# Side-chain edits in a minibinder against Cytoplasmic protein

Our target goes by the name Cytoplasmic protein, and its sequence is: MLEPENMIKLANMKMPFGKYAGRCLIDLPEEYLLWFDKKGFPKGELGKLLQLCLALKVEGLEEVIRPLKRM

We start from this 82-residue minibinder: SREQRLFVAKILLVLLEFLIEIIKTQGPTLEEIEVFKYTLQRIKETMEKFKDEFPEIHKKAVKLIKEVEKLLEEREKKVKAQ

The two are predicted to dock like this:
């Protein structure tokens, strides 16, 4: 899970469902991610990426990820 | 929680290794160098929170931070000389 390729996925992978479907994972609001933390993250890769995303946002480190967008 | 802090500390090590690779391979501009300096300062501050709790991770992070600082200084000097 803590591999460089997962940082790239945060910048480029789109949320597949919910209120913010289609938005890059790194661009999801922290409040939305906190809701998953309370209710439980999805199982599998998506859930692990969302947990990583929340951890980065809580520490104010998401700006390291944003430049990794491929456009 | 301690588990969340450990997860963050490990993420910071991965980010430091990633920054080293980016700087070496991408040739950042002066603007990008300033972004990386800011990011590095944030990582340093967060990592100091873990010094007593995760001393081995902190020790490894200090070595990687010094490498990033060296690479940024060398790159900045090259860009300014152009």
């Amino acid at each position: 899970m803590l591999e460089p390729e997962n940082m790239i996925k945060l910048a480029n992978m789109k949320m597949p469902f919910g209120k913010y479907a289609g938005r890059c994972l790194i661009d999801l609001p922290e409040e939305y991610l906190l809701w998953f933390d309370k209710k439980g993250f999805p199982k599998g890769e998506l859930g692990k990426l969302l947990q990583l995303c929340l951890a980065l946002k809580v520490e104010g480190l998401e700006e390291v990820i944003r430049p990794l967008k491929r456009m | 929680s301690r588990e969340q802090r450990l997860f963050v500390a490990k993420i910071l090590l991965v980010l430091l290794e990633f920054l080293i690779e980016i700087i070496k391979t991408q040739g950042p501009t002066l603007e990008e160098i300033e972004v990386f300096k800011y990011t590095l300062q944030r990582i340093k501050e967060t990592m100091e929170k873990f010094k007593d709790e995760f001393p081995e991770i902190h020790k490894k992070a200090v070595k990687l931070i010094k490498e990033v600082e060296k690479l940024l200084e060398e790159r900045e000097k090259k860009v300014k000389a152009q």

Every structure and binding outcome here is computed rather than measured.

## Val8Trp + Arg42His

Swapping Val8Trp + Arg42His into the binder is predicted to weaken its hold on the target. In the parent sequence, meaning our best design so far, Val8 rests against target Glu59, and Arg42 hydrogen-bonds to that residue's backbone. Neither replacement can be placed reliably. Tryptophan may be too bulky, or histidine too short, but this mutant cannot tell us which. We keep the parent sequence.

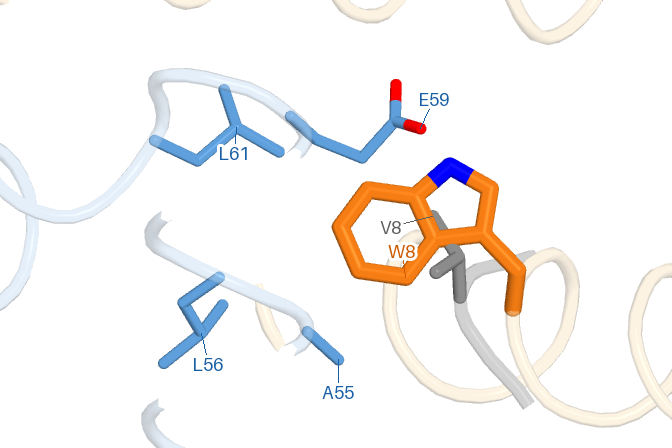
Val8Trp, with the old side chain in gray, the new one in orange, and target Ala55, Leu56, Glu59 and Leu61 in blue. The close-ups each come from a single predicted structure, whose polar contacts are dashed; only those that persist from model to model count as bonds in the text.

## Lys10Met + Leu15Asp

Next we compare Lys10Met + Leu15Asp with the parent sequence, and its predicted binding is worse. On the binder's first helix, Lys10 originally touches target Leu2, and Leu15 touches target Met7. The mutant's geometry is uncertain, though a charged aspartate would plausibly pay a price for shedding water against such a greasy surface. Both edits are dropped.

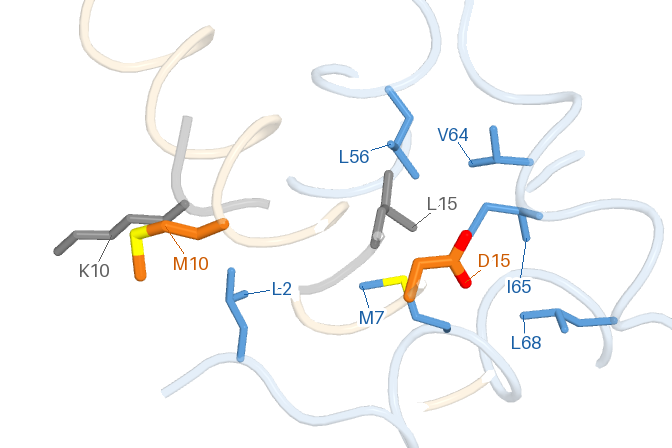
Leu15Asp and Lys10Met, shown with target Leu2, Met7, Val64 and Leu68.

## Ile11Val + Arg42Lys

In the Ile11Val + Arg42Lys mutant, modelled binding is about as strong as in the parent sequence. Binder Ile11 reaches target Leu2, Leu52 and Leu56, whereas the smaller valine meets target Met7. Lysine at binder position 42 gives up the hydrogen bond to target Glu59 and finds no lasting partner. These contacts don't explain why so little changes, and we adopt neither edit.

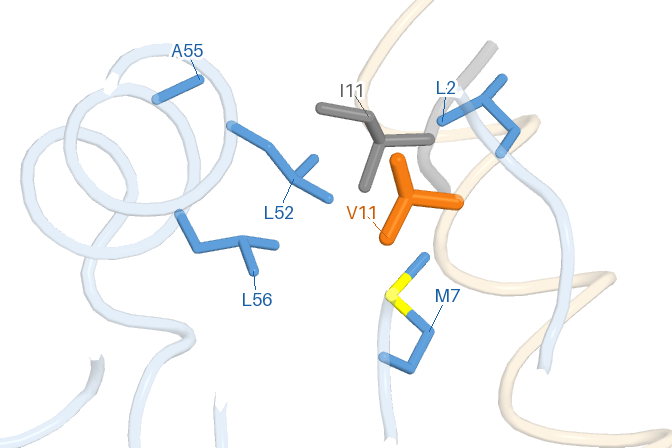
Ile11Val among target Leu2, Met7, Leu52, Ala55 and Leu56.

## Thr29Asn + Glu73Ala

We try Thr29Asn + Glu73Ala, and binding holds roughly steady, according to the model. Thr29 sits in a binder loop and Glu73 on its third helix. Neither position has a consistent target contact before or after, which probably accounts for the indifference. The parent sequence stays.

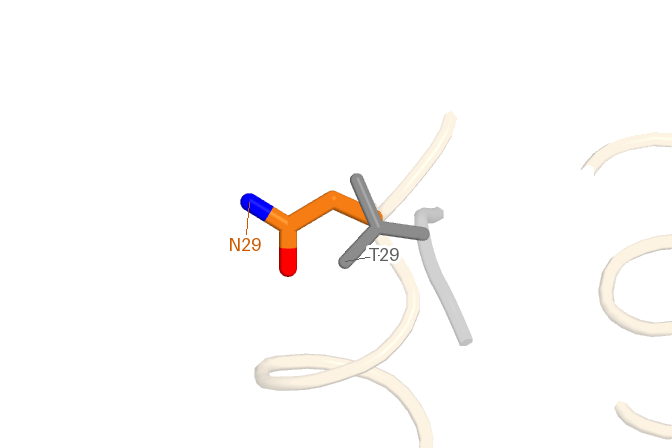
Thr29Asn, with no target residue near enough to draw.

## Ile11Tyr

For Ile11Tyr, predicted binding moves in no clear direction. We replace the isoleucine lying against target Leu2, Leu52 and Leu56 with a large aromatic ring, whose placement is unresolved. Binder position 11 seems to tolerate a change in size, but we have no gain to carry forward.

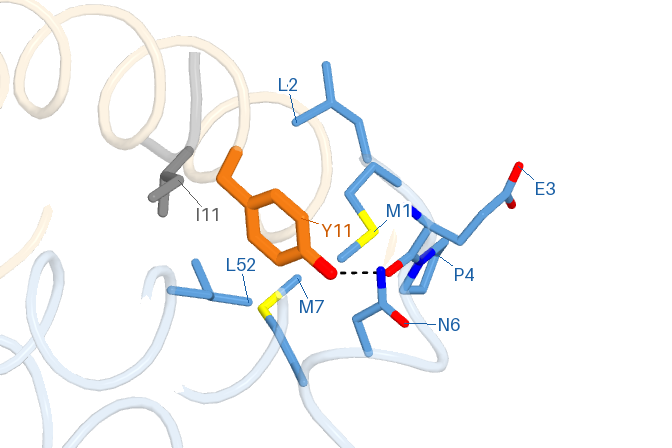
Ile11Tyr, with target residues including Leu2, Pro4, Met7 and Leu52.

## Phe7Arg + Arg42Asn

The model says Phe7Arg + Arg42Asn weakens the interface. Binder Phe7 normally covers target Leu2 and Ala55, a nonpolar patch that should suit a ring better than a charge. Asparagine may also fall short of the target Glu59 backbone that Arg42 reaches. With no dependable structure for the mutant, either explanation remains open, and we discard the pair.

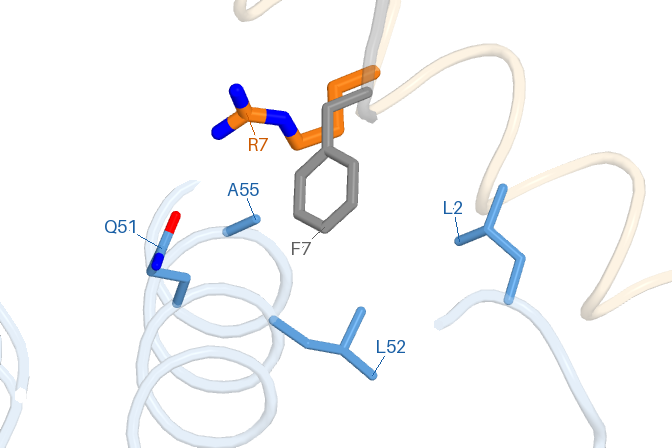
Phe7Arg beside target Leu2, Gln51, Leu52 and Ala55.

## Leu19Tyr + Tyr38Arg

Putting in Leu19Tyr + Tyr38Arg is expected to give us a stronger binder. Neither original residue engages the target steadily. Now Tyr19, on the first helix, lies against target Pro67 and hydrogen-bonds to the backbone of target Val64, while Arg38, on the second, forms a salt bridge with target Glu63. Either could supply the gain.

The neighbours adjust too. Binder Ile11 picks up target Met7, binder Leu15 moves from Met7 to target Leu68, and binder Phe18 adds target Met71, while Arg42 loses its bond to target Glu59. This mutant becomes the parent sequence.

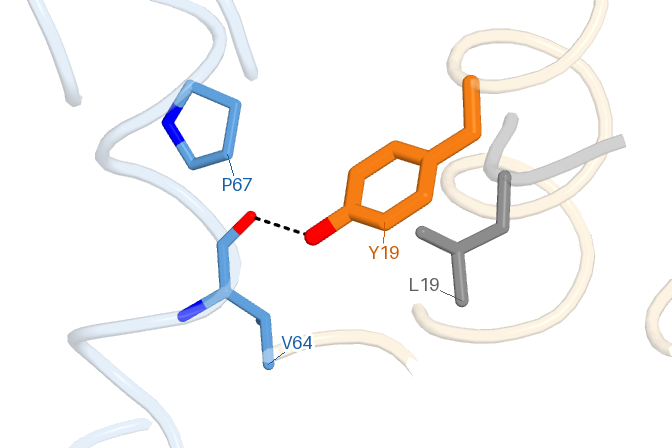
Leu19Tyr with target Val64 and Pro67.

## Arg42Lys + Thr46Gln

Set against the new parent sequence, Arg42Lys + Thr46Gln is judged about equivalent in predicted binding. Lysine preserves arginine's packing and salt bridge with target Glu63, though not its hydrogen bond to the backbone of target Gly60. Glutamine settles against target Leu61, which threonine only grazes. A small loss and a small gain may cancel, and we take neither edit.

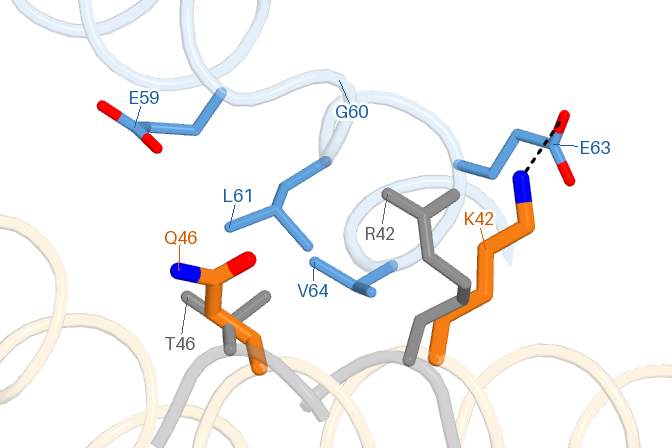
Arg42Lys and Thr46Gln with target Glu59, Gly60, Leu61, Glu63 and Val64.

## Lys10Ile + Leu15Tyr

With Lys10Ile + Leu15Tyr, computed binding is far weaker than in the parent sequence. There, binder Lys10 leans on target Leu2, and Leu15 fits against target Val64 and Leu68. We cannot trust the placement of the new side chains, but a rigid ring with a polar tip could crowd the spot that leucine fills. We leave both behind.

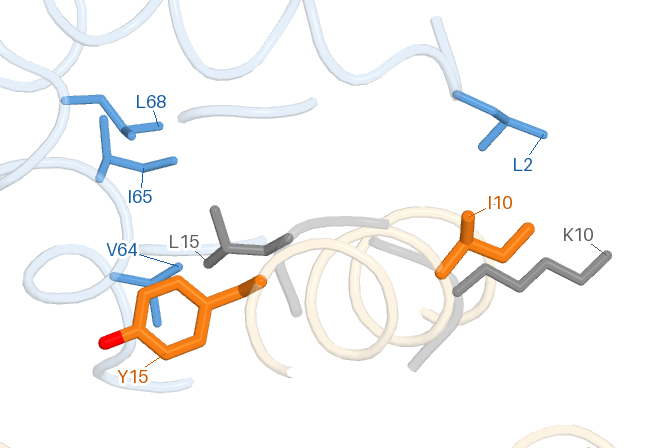
Leu15Tyr and Lys10Ile with target Leu2, Val64, Ile65 and Leu68.

## Pro28Ala + Thr46Ile

We try Pro28Ala + Thr46Ile, and modelled binding drops. Pro28, in a binder loop, only brushes target Arg70, and Thr46 only brushes target Leu61. Such light contacts don't explain the loss, and the mutant's arrangement is unclear. Removing proline might loosen the loop, but that is conjecture. The parent sequence stands.

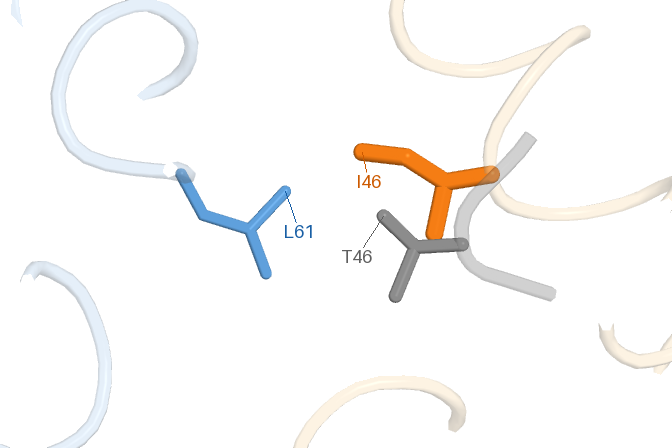
Thr46Ile next to target Leu61.

## Lys10Thr + Leu15Tyr

For Lys10Thr + Leu15Tyr, the predicted direction of binding is downward. The contacts at stake are again those with target Leu2, Val64 and Leu68, and again no reliable geometry emerges. Tyrosine at binder position 15 now loses alongside two different edits at position 10. That casts suspicion on the tyrosine, although both mutants also lack Lys10. We keep neither edit.

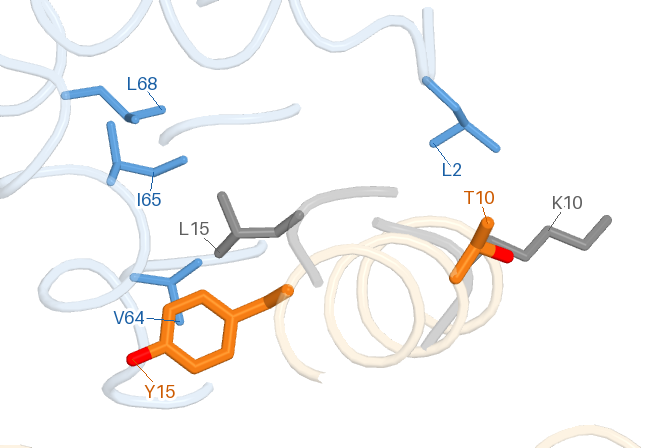
Leu15Tyr and Lys10Thr with target Leu2, Val64, Ile65 and Leu68.

## Tyr19Ser

According to the model, Tyr19Ser weakens the interface. Because this edit comes alone, we can attribute the loss to binder position 19. Serine's placement is uncertain, but although it keeps a hydroxyl, it probably lacks both the reach to bond with the backbone of target Val64 and the surface to cover target Pro67. Tyr19 stays.

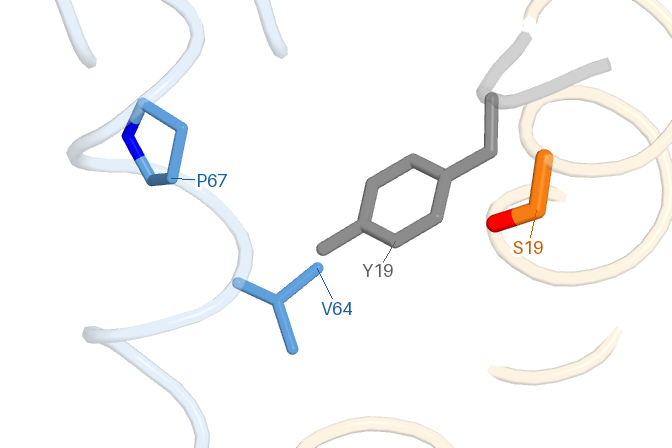
Tyr19Ser with target Val64 and Pro67.

## Val14Leu + Tyr19Phe

Swapping in Val14Leu + Tyr19Phe leaves us with a binder predicted to be weaker. Val14 touches target Leu2, Pro4 and Met7, whereas leucine retains only Leu2. Phenylalanine has no hydroxyl for the backbone hydrogen bond, and it merely skims target Val64 and Leu68.

Elsewhere, binder Val35 replaces Phe36 against target Pro67, binder Leu15 loses target Leu68, and binder Gln26 loses a backbone hydrogen bond to target Arg70. Both edited positions shed contacts, so we cannot blame just one, and neither goes forward.

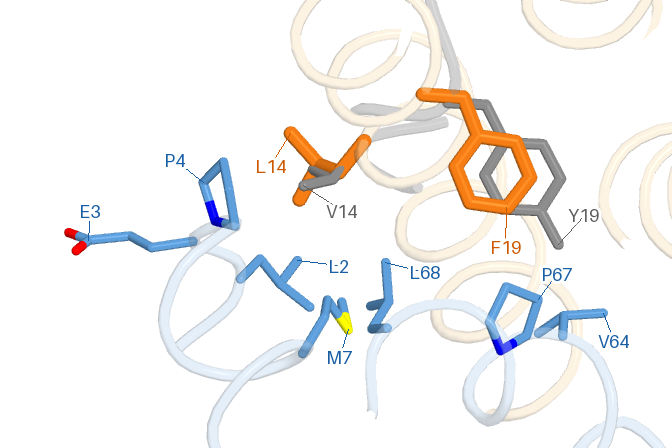
Val14Leu and Tyr19Phe with target Leu2, Pro4, Met7, Val64, Pro67 and Leu68.

## Leu15Phe + Arg42Ala

When we compare Leu15Phe + Arg42Ala with the parent sequence, its computed binding comes out worse. Lacking a trustworthy structure, we reason from the old contacts. Phenylalanine may fit poorly where leucine meets target Val64 and Leu68, and alanine's side chain can supply neither the salt bridge to target Glu63 nor the hydrogen bond to target Gly60. We set the pair aside.

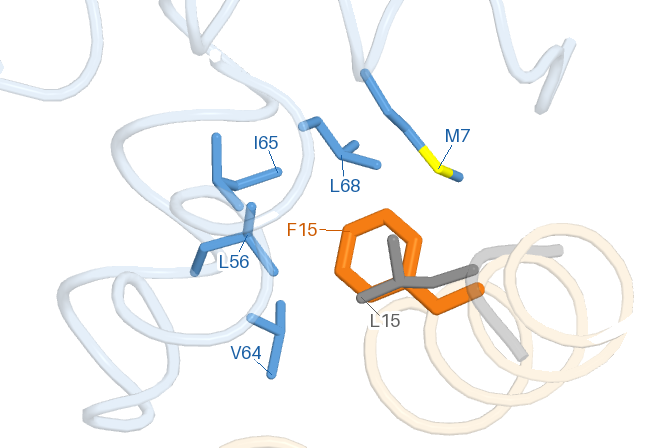
Leu15Phe among target Met7, Leu56, Val64, Ile65 and Leu68.

## Arg42Lys

With Arg42Lys alone, predicted binding is about as strong as in the parent sequence. Arginine's hydrogen bond and salt bridge give way to glancing contacts with target Gly60, Leu61, Glu63 and Val64, while binder Leu15 regains target Met7. Perhaps a long, positive side chain near this acidic stretch is enough, even without those particular bonds. We retain arginine.

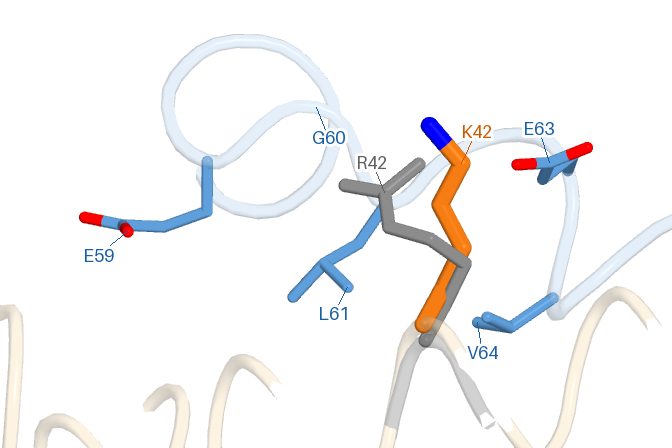
Arg42Lys with target Glu59, Gly60, Leu61, Glu63 and Val64.

## Phe18Met

We try Phe18Met, and binding rises sharply in the model. On the binder's first helix, phenylalanine contacts target Pro4, Ile8, Leu68 and Met71. Methionine keeps Pro4, Ile8 and Leu68, and trades Met71 for target Met7. Binder Leu15 also gains target Met7 and Ile65, and Arg42 recovers its bond to the target Glu59 backbone, though binder Ile22 loses target Met71.

This single edit earns the credit. A likely reason is that a flexible chain moulds to this nonpolar patch better than a rigid ring, letting its neighbours settle in. Met18 joins the parent sequence.

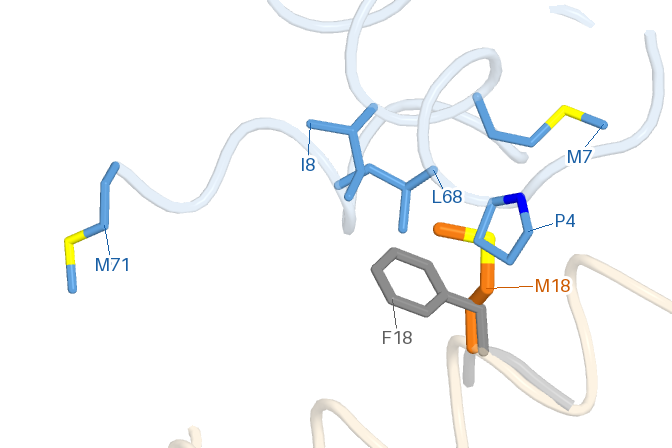
Phe18Met with target Pro4, Met7, Ile8, Leu68 and Met71.

## Ile22Tyr + Gln26Asp

For Ile22Tyr + Gln26Asp, predicted binding heads downward. Late in the binder's first helix, Ile22 rests on target Leu68, while Gln26 lies against target Arg70 and hydrogen-bonds to it. Neither replacement holds a contact, even though aspartate's charge might seem suited to arginine. Binder Leu15 also loses target Leu68, and Tyr19 loses target Pro67, suggesting that the disturbance spreads. We drop both edits.

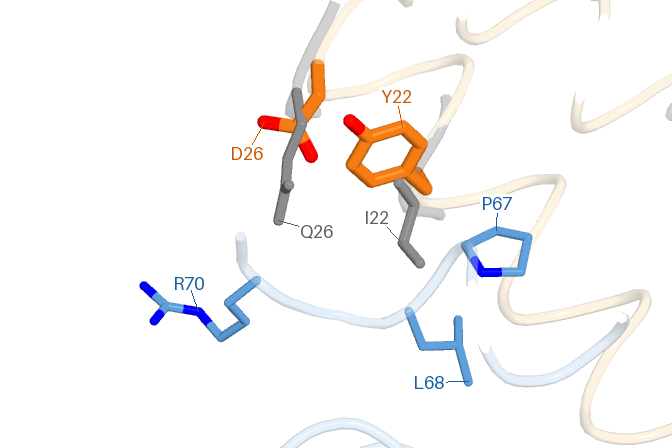
Ile22Tyr and Gln26Asp with target Pro67, Leu68 and Arg70.

## Ile11Val + Thr39Gly

The model says Ile11Val + Thr39Gly greatly strengthens the interface. Valine keeps target Leu2 and Met7 but releases Leu52. On the binder's second helix, Thr39 presses on target Val64 and Pro67, whereas glycine only grazes target Glu63 and Val64. Binder Leu12 gains target Val64, Leu15 loses target Leu68, and Arg42 loses its packing on target Val64 and its salt bridge to Glu63.

These mostly lost contacts hardly explain so large a gain. Smaller side chains may let the helices seat more comfortably. Ile11Val is neutral in its earlier pairing with Arg42Lys, but the parent sequence differs there, so we cannot single out glycine. We carry both edits forward.

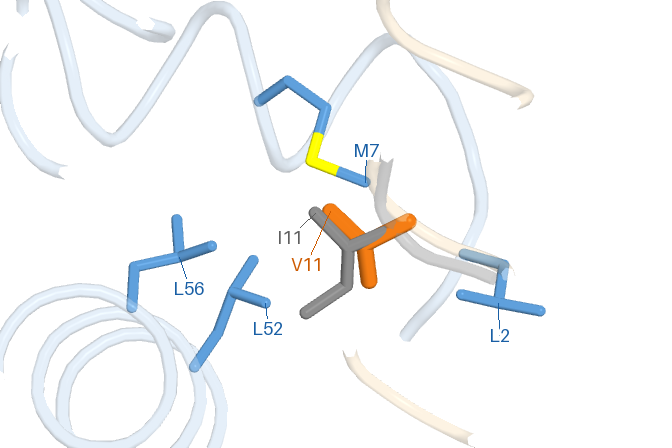
Ile11Val with target Leu2, Met7, Leu52 and Leu56.

## Ile11Val + Phe18Met + Leu19Tyr + Tyr38Arg + Thr39Gly

Together these edits give the best design in the series, with a confidently modelled interface and far better predicted binding than the start. Its sequence is: SREQRLFVAKVLLVLLEMYIEIIKTQGPTLEEIEVFKRGLQRIKETMEKFKDEFPEIHKKAVKLIKEVEKLLEEREKKVKAQ

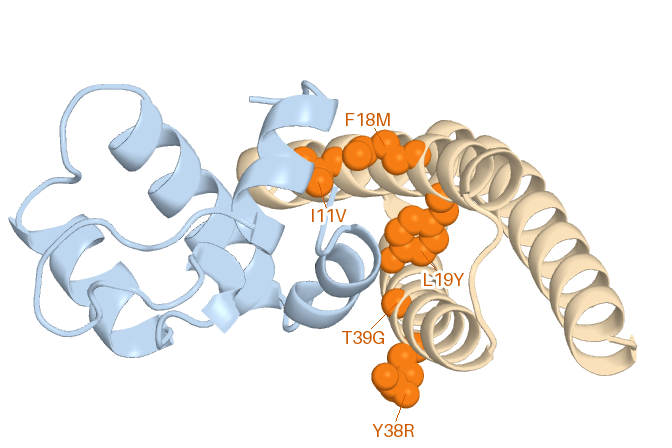
The whole final complex, with the target in pale blue, the binder in pale orange, and side chains that differ from the start as orange spheres.

So what does this target want? The predictions favor a largely nonpolar face on the binder's first helix. Phe7, Val11 and Val14, with the stem of Lys10, cover the patch around target Leu2, Pro4, Met7 and Leu52. Binder Leu12 and Leu15 extend that surface over target Leu61, Val64 and Ile65. The clearest single-edit preferences are flexible methionine over phenylalanine at binder position 18, and tyrosine over serine at 19, where the ring meets target Pro67 and the hydroxyl can reach the Val64 backbone.

On the second helix, the favored design sets Val35 and Phe36 against target Pro67, Ile43 against target Val64, and Thr46 against target Leu61. Long, positive side chains suit the acidic stretch: binder Arg42 bonds to the backbone of target Glu59 and Gly60, with lysine tolerated in earlier parent sequences, and Lys49 pairs with the charge of target Glu59. Binder Gly39 is supported only together with Val11, and Arg38 only together with Tyr19; the Arg38 salt bridge is not among the final contacts.

Finally, the predictions lean against charged or aromatic residues at binder position 15, charge at 7, great bulk at 8, short side chains at 42, and tyrosine at 22 with aspartate at 26. Each of those cautions comes from paired edits, so we hold them more loosely than the preferences at 18 and 19.